# Nanobody mutations at a tyrosine and its acidic surroundings

A tyrosine at the end of a helix, flanked by acidic residues, was the landmark of this site on the target, a PD-(D/E)XK endonuclease-like domain-containing protein. Every structure and binding effect below came from computation rather than experiment.

Target sequence: MIQFDEKSHTYTLDGVELPSVTHICRFLAYDYKSDKPWLAETAARRGTAVHEACALIDYGETPEETPEIAGYLKAYRRFLKDYRPDWELIEHPMGNLEFGYAGTLDRYGTLYDGRSCILDIKTGQLHGPSLRAQLTAYQELMPPWHSTPDYLYALKLSKDGTYELTEVRYDLELLKICLFMNQAVERKNHA

Starting nanobody: QVQLQESGGGLVQAGGSLRLSCAASGFTFSGNDMGWYRQAPGKEREFVAWIYRRGGTLYADSVKGRFTISRDNAKNTVYLQMNSLKPEDTAVYYCARVRHIRRYYVDYWGQGTQVTVSS

Predicted starting complex, target first:
């Protein structure tokens, strides 16, 4: 059974520690350094709070809405009204020992017209190559008894209560490059 | 508020069958994942089965093929059908509401029902 250690931000599957999707894709992530590091920490904390609140909404509960996140939740509720998703999986951890990574799927399910999707919720800047690698990585972790999703989406929520739904292209070669680079950097032995 | 009430436990001979029920209240049952766990004397509580909100199921290897989890959203009830019972299945069985927010966890437990399998 897959386990996540919140303190170290690491996954363990059957006693084997696995790198996360975000870790293996880090080579494509935008890395902005600032003389105000508390801004990055605040944005990360806000993103976590938004993800938790969106999950509570999907479970049929009313989360606490601070001024910091209220606009993002308004955006999510607008998306729910427009697309009326029926989520099968919500924040579902997955891993694969053969592929050598793990991650937490934000959403998998169907939209109002029956199309299936993997959907990743974002509250910050989008970066196309990073999104392609990340969402491809989540699709590759899906168990074989789940249907291949028709679409991969990034759902950007904004503080002003607007959202943008962007289709993300499946890109297995980009994911493989990330996996290869991760192995090379970590000096991982395949023996 | 959230309440989970198990029933259907008891004493049964090895090879026999038993059906557990868990009546749920205080939340939107059809929108939530549910599970069964068990705890034998002197052991840690362990996973038995999950049923997702849309009906998908997952089982522990030790019970796969013998136990069946199901749900009735009209009755706000989750069931565990236990067949081919073995003495090693003796435990207190707990109904659980399962959450997946950044990780797996159980946020509400039932009171438990004793299942005893005699040889």
């Amino acid at each position: 059974m897959i386990q996540f250690d919140e303190k170290s931000h690491t996954y363990t599957l059957d006693g084997v520690e696995l790198p996360s999707v975000t870790h293996i894709c880090r080579f494509l992530a935008y890395d902005y350094k600032s003389d105000k590091p508390w801004l990055a920490e605040t944005a990360a904390r806000r993103g976590t709070a938004v993800h938790e609140a969106c999950a509570l909404i999907d479970y049929g509960e009313t989360p606490e809405e601070t001024p910091e996140i209220a606009g993002y939740l308004k955006a999510y509720r607008r998306f729910l009204k427009d697309y009326r998703p029926d989520w099968e999986l919500i924040e579902h951890p997955m891993g694969n020992l053969e592929f050598g990574y793990a991650g937490t799927l934000d959403r998998y399910g169907t939209l109002y017209d029956g199309r299936s999707c993997i959907l990743d919720i974002k509250t910050g800047q989008l970066h196309g190559p990073s999104l392609r690698a990340q969402l491809t990585a989540y699709q590759e972790l899906m168990p074989p008894w789940h249907s291949t999703p028709d679409y991969l989406y990034a759902l950007k929520l904004s503080k002003d209560g607007t959202y943008e739904l962007t289709e993300v292209r499946y890109d297995l070669e980009l994911l493989k490059i990330c996996l290869f680079m991760n192995q090379a950097v970590e000096r991982k032995n395949h023996a | 508020q959230v309440q989970l009430q198990e029933s259907g436990g008891g004493l049964v001979q090895a090879g026999g069958s038993l059906r557990l029920s868990c009546a749920a209240s205080g939340f939107t049952f059809s929108g939530n994942d549910m599970g069964w766990y068990r705890q034998a004397p002197g052991k840690e509580r362990e996973f038995v089965a999950w049923i997702y909100r849309r009906g998908g199921t997952l089982y522990a290897d030790s019970v796969k093929g013998r136990f069946t989890i199901s749900r009735d959203n009209a009755k706000n009830t989750v069931y565990l059908q236990m067949n081919s019972l073995k003495p090693e299945d003796t435990a207190v069985y707990y109904c659980a509401r399962v959450r997946h927010i950044r990780r797996y966890y159980v946020d509400y437990w039932g009171q438990g029902t004793q299942v005893t399998v005699s040889s």

That tyrosine, target Y59, lay near D58 and E61, with a mostly strand segment from D86 to P93 alongside. Each step was compared with the template, meaning the best design up to that point. Numbering is sequential along each chain, with no antibody scheme applied.

## Step 1: L58->K

Binder L58 in CDR2 had no assignable contacts, because the starting nanobody could not be placed reliably on the target. With lysine there, it was a poorer predicted binder. Placement remained uncertain, leaving no structural explanation.

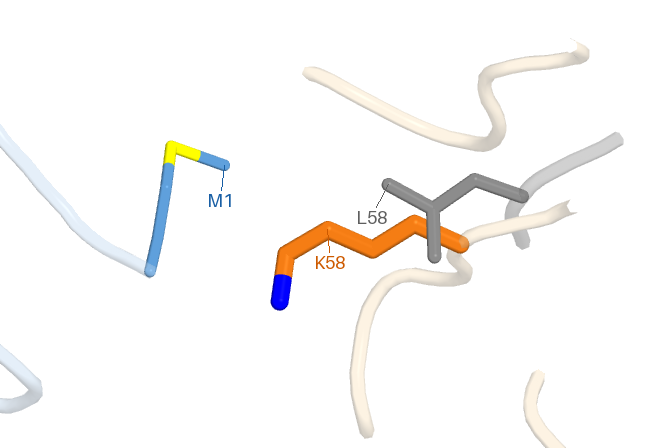
L58->K near target M1, with the old side chain in gray, the new one in orange and the target in blue. In every panel, a dashed line is a polar contact in that particular model; some don't hold up in repeat predictions, and the text doesn't count them.

## Step 2: G31->R, R53->Y and R103->N

One residue changed in each CDR, none with known partners. The combination gave a poorer predicted binder. It also lacked a dependable pose, and the loss could not be assigned to any one mutation.

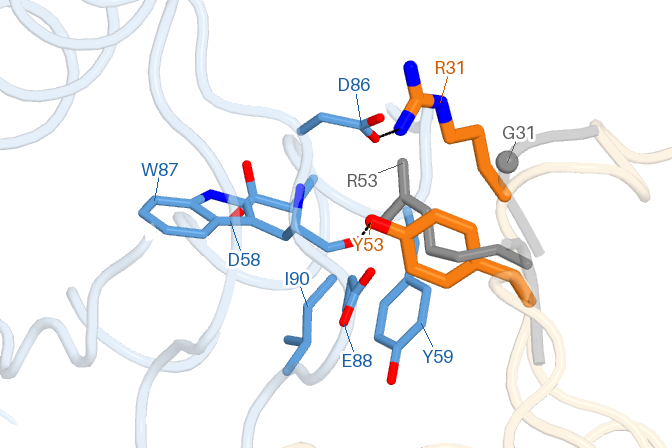
R53->Y and G31->R with target D58, Y59, D86, W87, E88 and I90.

## Step 3: H100->N

In CDR3, a small amide replaced the ring of H100, whose contacts were undetermined. This variant was a poorer predicted binder. The ring may have been useful, but no trustworthy complex emerged to show how.

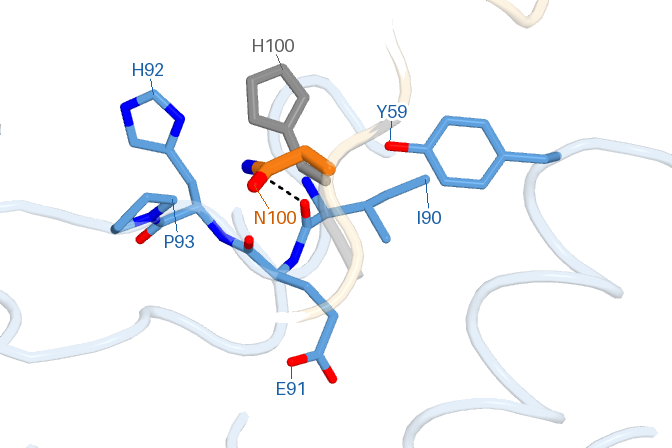
H100->N beside target Y59 and I90 through P93.

## Step 4: R53->H

CDR2 residue R53, still without defined partners, became histidine. A poorer predicted binder resulted, again with no settled orientation. Giving up a long cation plausibly mattered against so acidic a target.

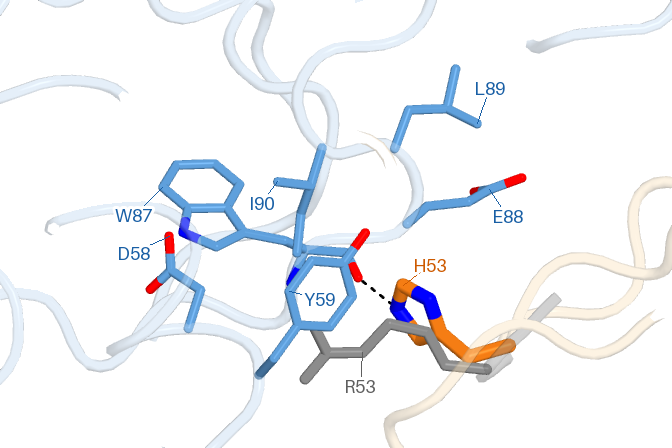
R53->H with target D58, Y59 and W87 through I90.

## Step 5: Y104->N

Asparagine replaced Y104 in CDR3, where no contacts could be assigned. The smaller polar residue made the nanobody a poorer predicted binder. Its pose was too uncertain to say why.

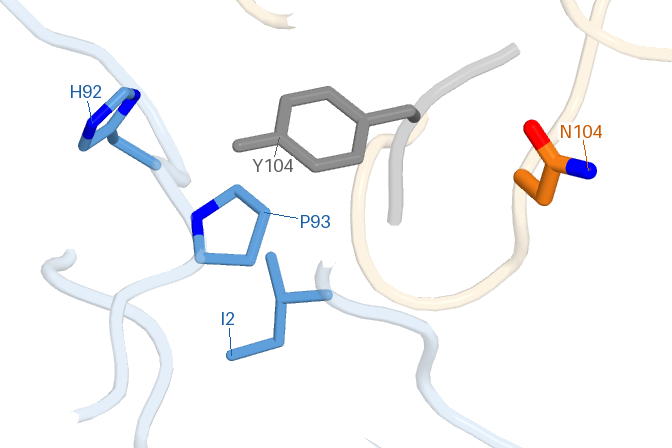
Y104->N near target I2, H92 and P93.

## Step 6: R97->K

R97, at the base of CDR3 and with no established partner, became lysine. The variant was a poorer predicted binder and could not be positioned reliably. Since the charge was preserved, arginine's reach or hydrogen-bonding geometry may have counted.

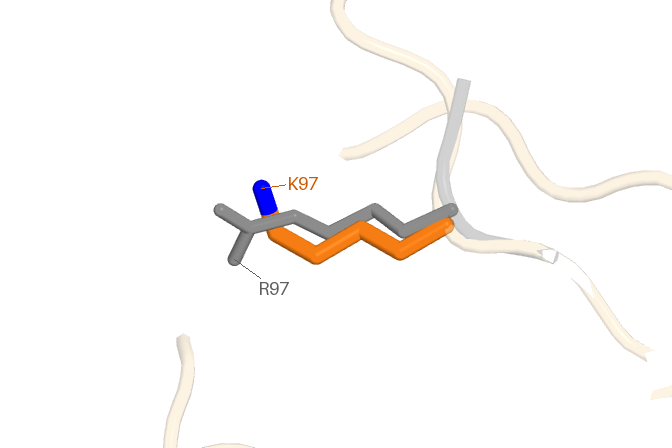
R97->K with the old binder overlaid on the new pose and no target residue close enough to draw.

## Step 7: Y104->V

Binder Y104, its contacts still unknown, was changed to valine. This was a better predicted binder and became the template. The complex now had a credible pose, with V104 resting against target P93. Asparagine had also been smaller than tyrosine, so the likely benefit was a compact nonpolar surface suited to the proline ring.

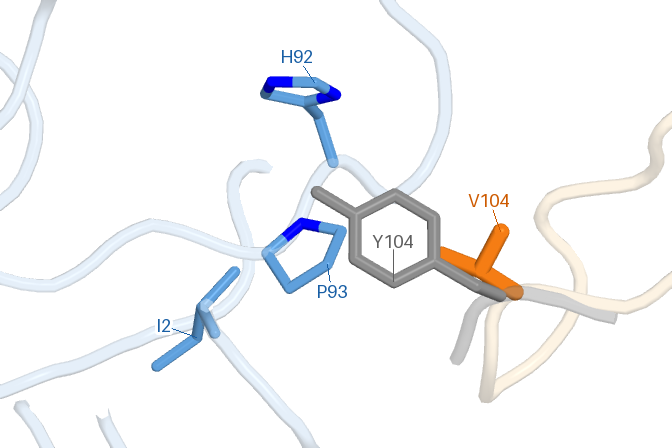
Y104->V near target I2, H92 and P93.

## Step 8: R53->I, R99->W and R102->Y

Three binder arginines changed together. R53 had hydrogen-bonded to the target backbone at D58 and W87 and touched I90. R99 had lain against target Y59 and paired with E61. R102 had formed salt bridges with target E6 and E52, contacted T48, and bonded to E91 through its own backbone.

The result was a far poorer predicted binder, and the reliable pose disappeared. Removing three cations from an acidic interface was the probable cause, though their individual shares were unknown.

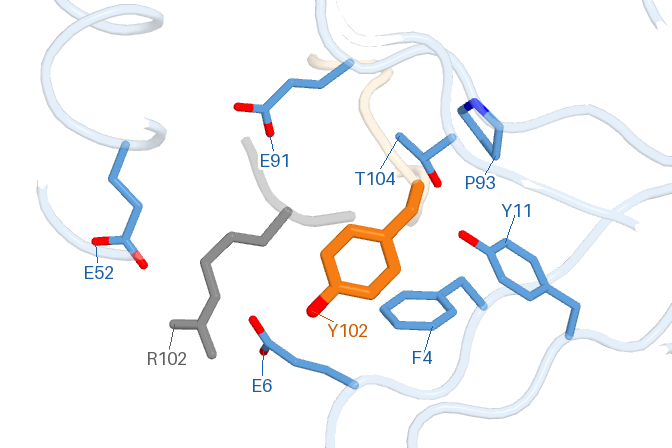
R102->Y overlaid on the template's pose, with target residues including E6, E52 and E91.

## Step 9: G31->L, D33->I and R103->G

In CDR1, G31 had only grazed target D58 and Y59, and D33 had just reached Y59. In CDR3, R103 had formed a salt bridge with target E6. Together the mutations produced a far better predicted binder, and all three were carried forward.

L31 and its neighbor N32 now packed against target Y59, while I33 brushed H92 and G103 lightly touched F4 and E6. Binder R53 and R54 gained salt bridges to target D86 and E88, respectively, and R102 lost its backbone bond to E91. Better cover for the tyrosine, one less negative charge and a more flexible CDR3 could each have contributed.

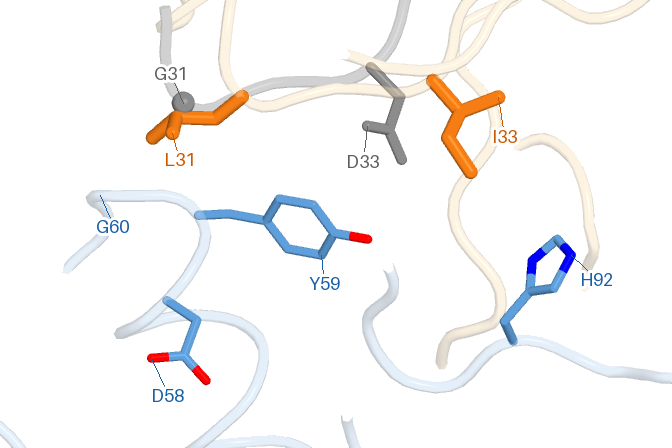
G31->L and D33->I with target D58, Y59, G60 and H92.

## Step 10: L31->Y

Binder L31, which leaned on target Y59, became tyrosine. That made a poorer predicted binder. The new ring still contacted Y59, and binder R54 gained a hydrogen bond to target T110, but N32 lost its packing on Y59. The bulkier residue may have disturbed its neighbor's fit.

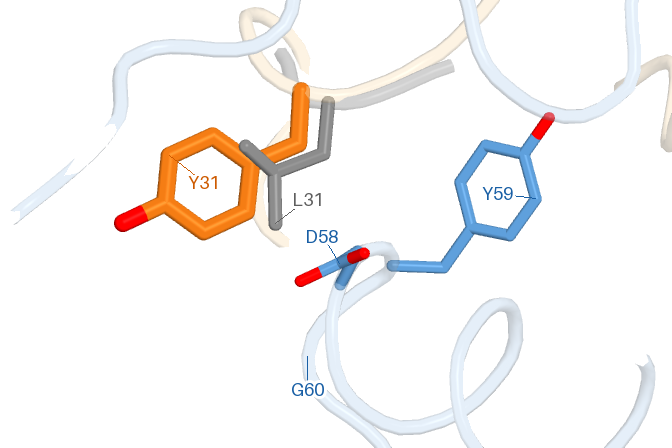
L31->Y beside target D58, Y59 and G60.

## Step 11: I101->P

I101 in CDR3 had sat against A55 and Y59 on the target helix. The proline variant was a poorer predicted binder, with no persistent contact at that position. Proline probably lacked the reach to cover this nonpolar patch, and it may also have constrained the loop.

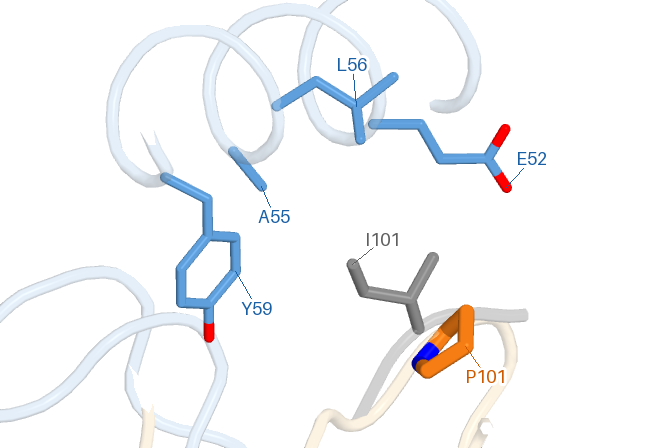
I101->P with target E52, A55, L56 and Y59.

## Step 12: Y52->W, L58->I and R102->F

In CDR2, Y52 had packed against target L89 and H92 and hydrogen-bonded to the latter, while L58 skimmed M1. In CDR3, R102 had only marginal contact with target E6, E52 and L56. The triple mutant was a poorer predicted binder.

W52 kept the packing without the hydrogen bond, I58 still skimmed M1, and F102 settled against target T48 and E52. Binder R53 gained contact with target I90, but the salt bridges to D86 and E88 vanished. Losing the tyrosine hydroxyl or the arginine charge could have been responsible, although neither was tested alone.

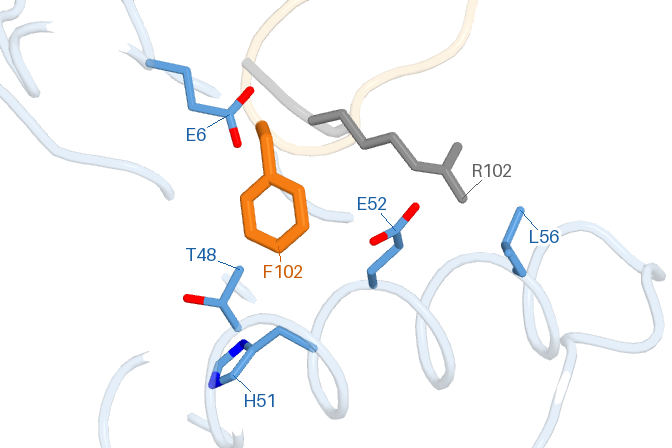
R102->F among target E6, T48, H51, E52 and L56.

## Step 13: V104->I

Binder V104, which had no consistent target contact in this template, was lengthened to isoleucine. Predicted binding was essentially unchanged, so valine stayed.

I104 reached target P93. Binder R53 gained contacts with target I90 and the D58 backbone, and R99 with E61, while the D86 and E88 salt bridges were lost. The position apparently accepted either branched aliphatic residue.

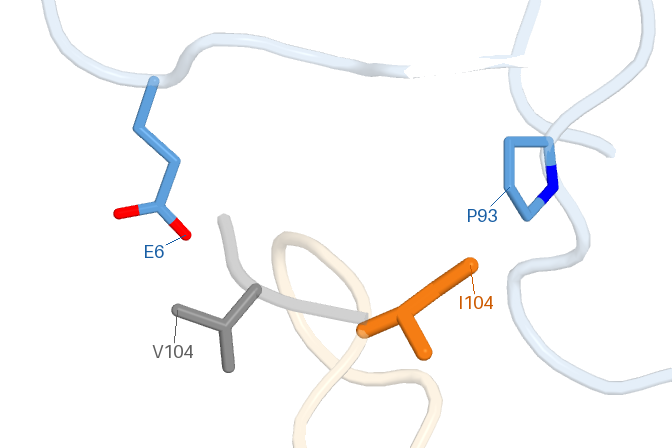
V104->I near target E6 and P93.

## Step 14: R97->T

Threonine replaced binder R97, a salt-bridge partner of target E61. The nanobody became a far poorer predicted binder.

T97 made no lasting contact, and binder R54 lost a hydrogen bond to the target backbone at D86. New contacts from binder Y52 to target W145 and from H100 to H92 did not compensate. Together with the lysine result, this suggested a need for arginine's shape as well as its charge.

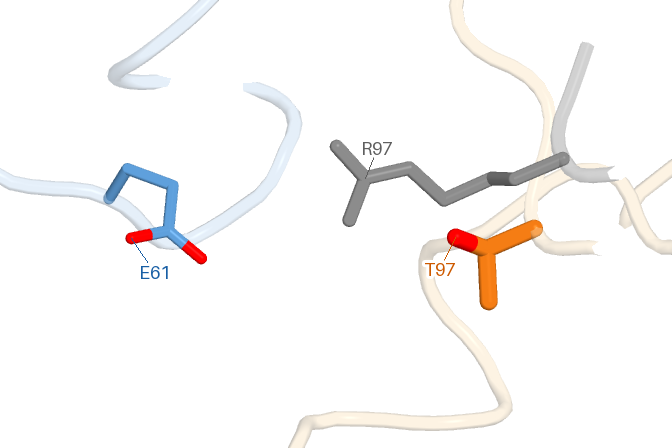
R97->T with target E61.

## Step 15: H100->I

Binder H100 had rested on target F4 and P93 before its change to isoleucine. The outcome was a poorer predicted binder.

I100 instead lay against target E91 and bonded to Y59 through its own backbone. Binder R53 picked up target I90, while the D86 and E88 salt bridges dropped out. With asparagine also unfavorable, histidine's flat, polar ring seemed the better fit.

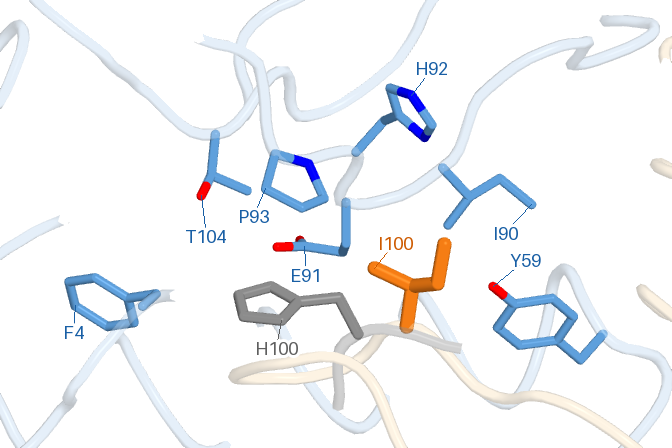
H100->I with target residues including F4, Y59, E91 and P93.

## Step 16: G103->L

G103 in CDR3, in glancing contact with target F4 and E6, became leucine. This yielded a poorer predicted binder, even though L103 packed against target E6 and binder H100 gained a hydrogen bond to the E91 backbone. The contacts did not explain the loss; perhaps the loop benefited from glycine's flexibility.

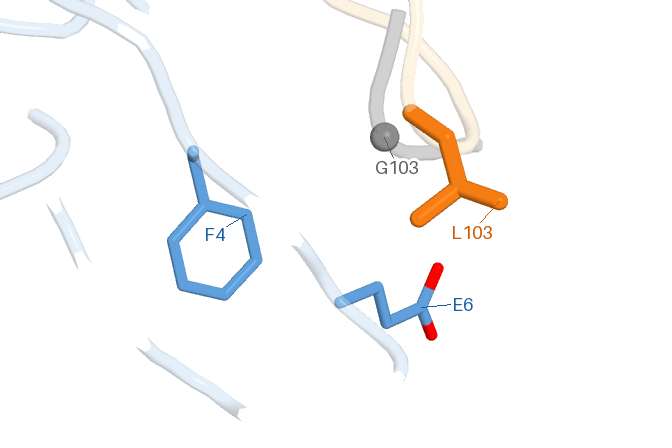
G103->L beside target F4 and E6.

## Step 17: N32->R

Arginine replaced N32, one of the CDR1 residues against target Y59. It was a far poorer predicted binder than the template.

R32 kept that contact and added a salt bridge to target E61. Binder R54 traded its bond to the target D86 backbone for one to T110, and H100 gained contact with H92, but R99 came off Y59. A third arginine near E61 may have crowded binder R97 and R99.

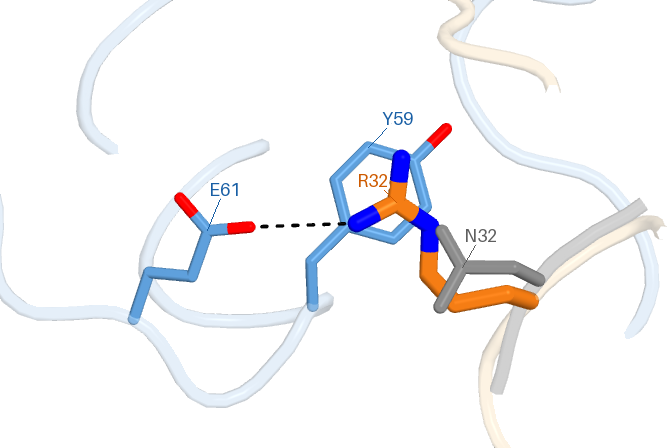
N32->R with target Y59 and E61.

## Step 18: W50->K

W50 in CDR2 had lain against target M1 and H92. Replacing it with lysine gave a better predicted binder, and the mutation was kept.

K50 itself had no stable target contact. Binder R53 regained target I90 and the D58 backbone, and R102 recovered its backbone bond to E91, while the R53–D86 and R54–E88 salt bridges were lost. Removing the bulky indole may have let the loops settle differently, and the added positive charge may have suited the acidic target.

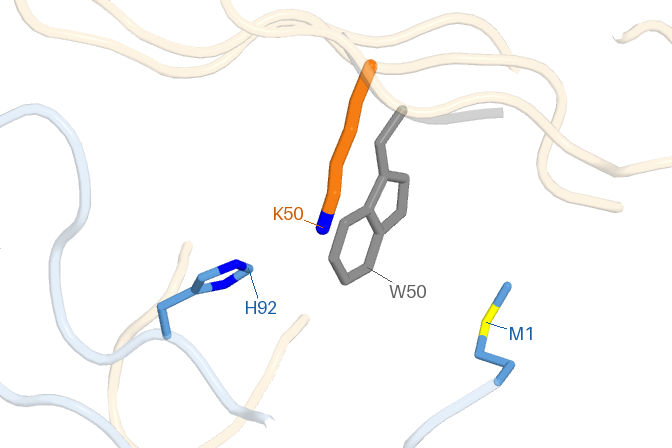
W50->K near target M1 and H92.

## What the predictions favored

The best design in the series came from step 18 and carried G31->L, D33->I, W50->K, R103->G and Y104->V. It was a far better predicted binder than the start, with a confidently modelled interface.

Final sequence: QVQLQESGGGLVQAGGSLRLSCAASGFTFSLNIMGWYRQAPGKEREFVAKIYRRGGTLYADSVKGRFTISRDNAKNTVYLQMNSLKPEDTAVYYCARVRHIRGVYVDYWGQGTQVTVSS

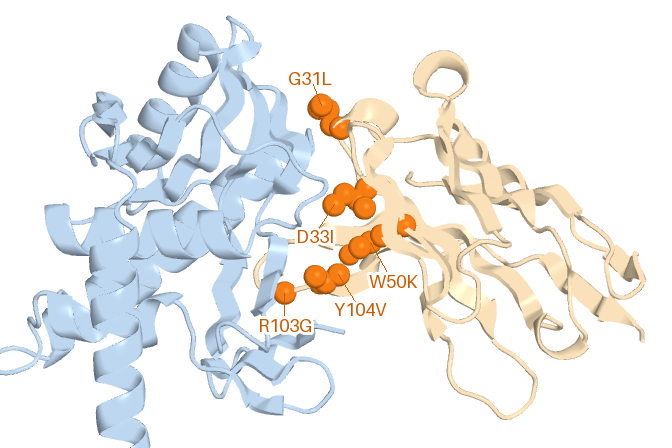
The final complex, with the target in pale blue, the binder in pale orange and side chains that differ from the start as orange spheres.

The predictions favored surrounding target Y59 with medium-sized side chains. Binder L31, I33 and I101 supplied aliphatic surface, with I101 extending along the helix to E52, A55 and L56, while N32 packed on the tyrosine and bonded to its backbone. Along the target strand, they favored binder Y52 against L89 and H92, H100 beside E91, and valine or isoleucine at binder position 104 over P93. Framework F47 covered target M1.

Binder arginines carried most of the polar interface: R97 and R99 paired with target E61, R102 with E6, and R54 with D86, while R53 bonded to the backbone at D58 and W87.

The changes to avoid were replacing R53 or R97, removing several arginines at once, and enlarging binder L31, N32 or G103. Proline at binder position 101 was also disfavored, and lysine was preferred to tryptophan at 50. An extra salt bridge or packing contact did not by itself make a better predicted binder.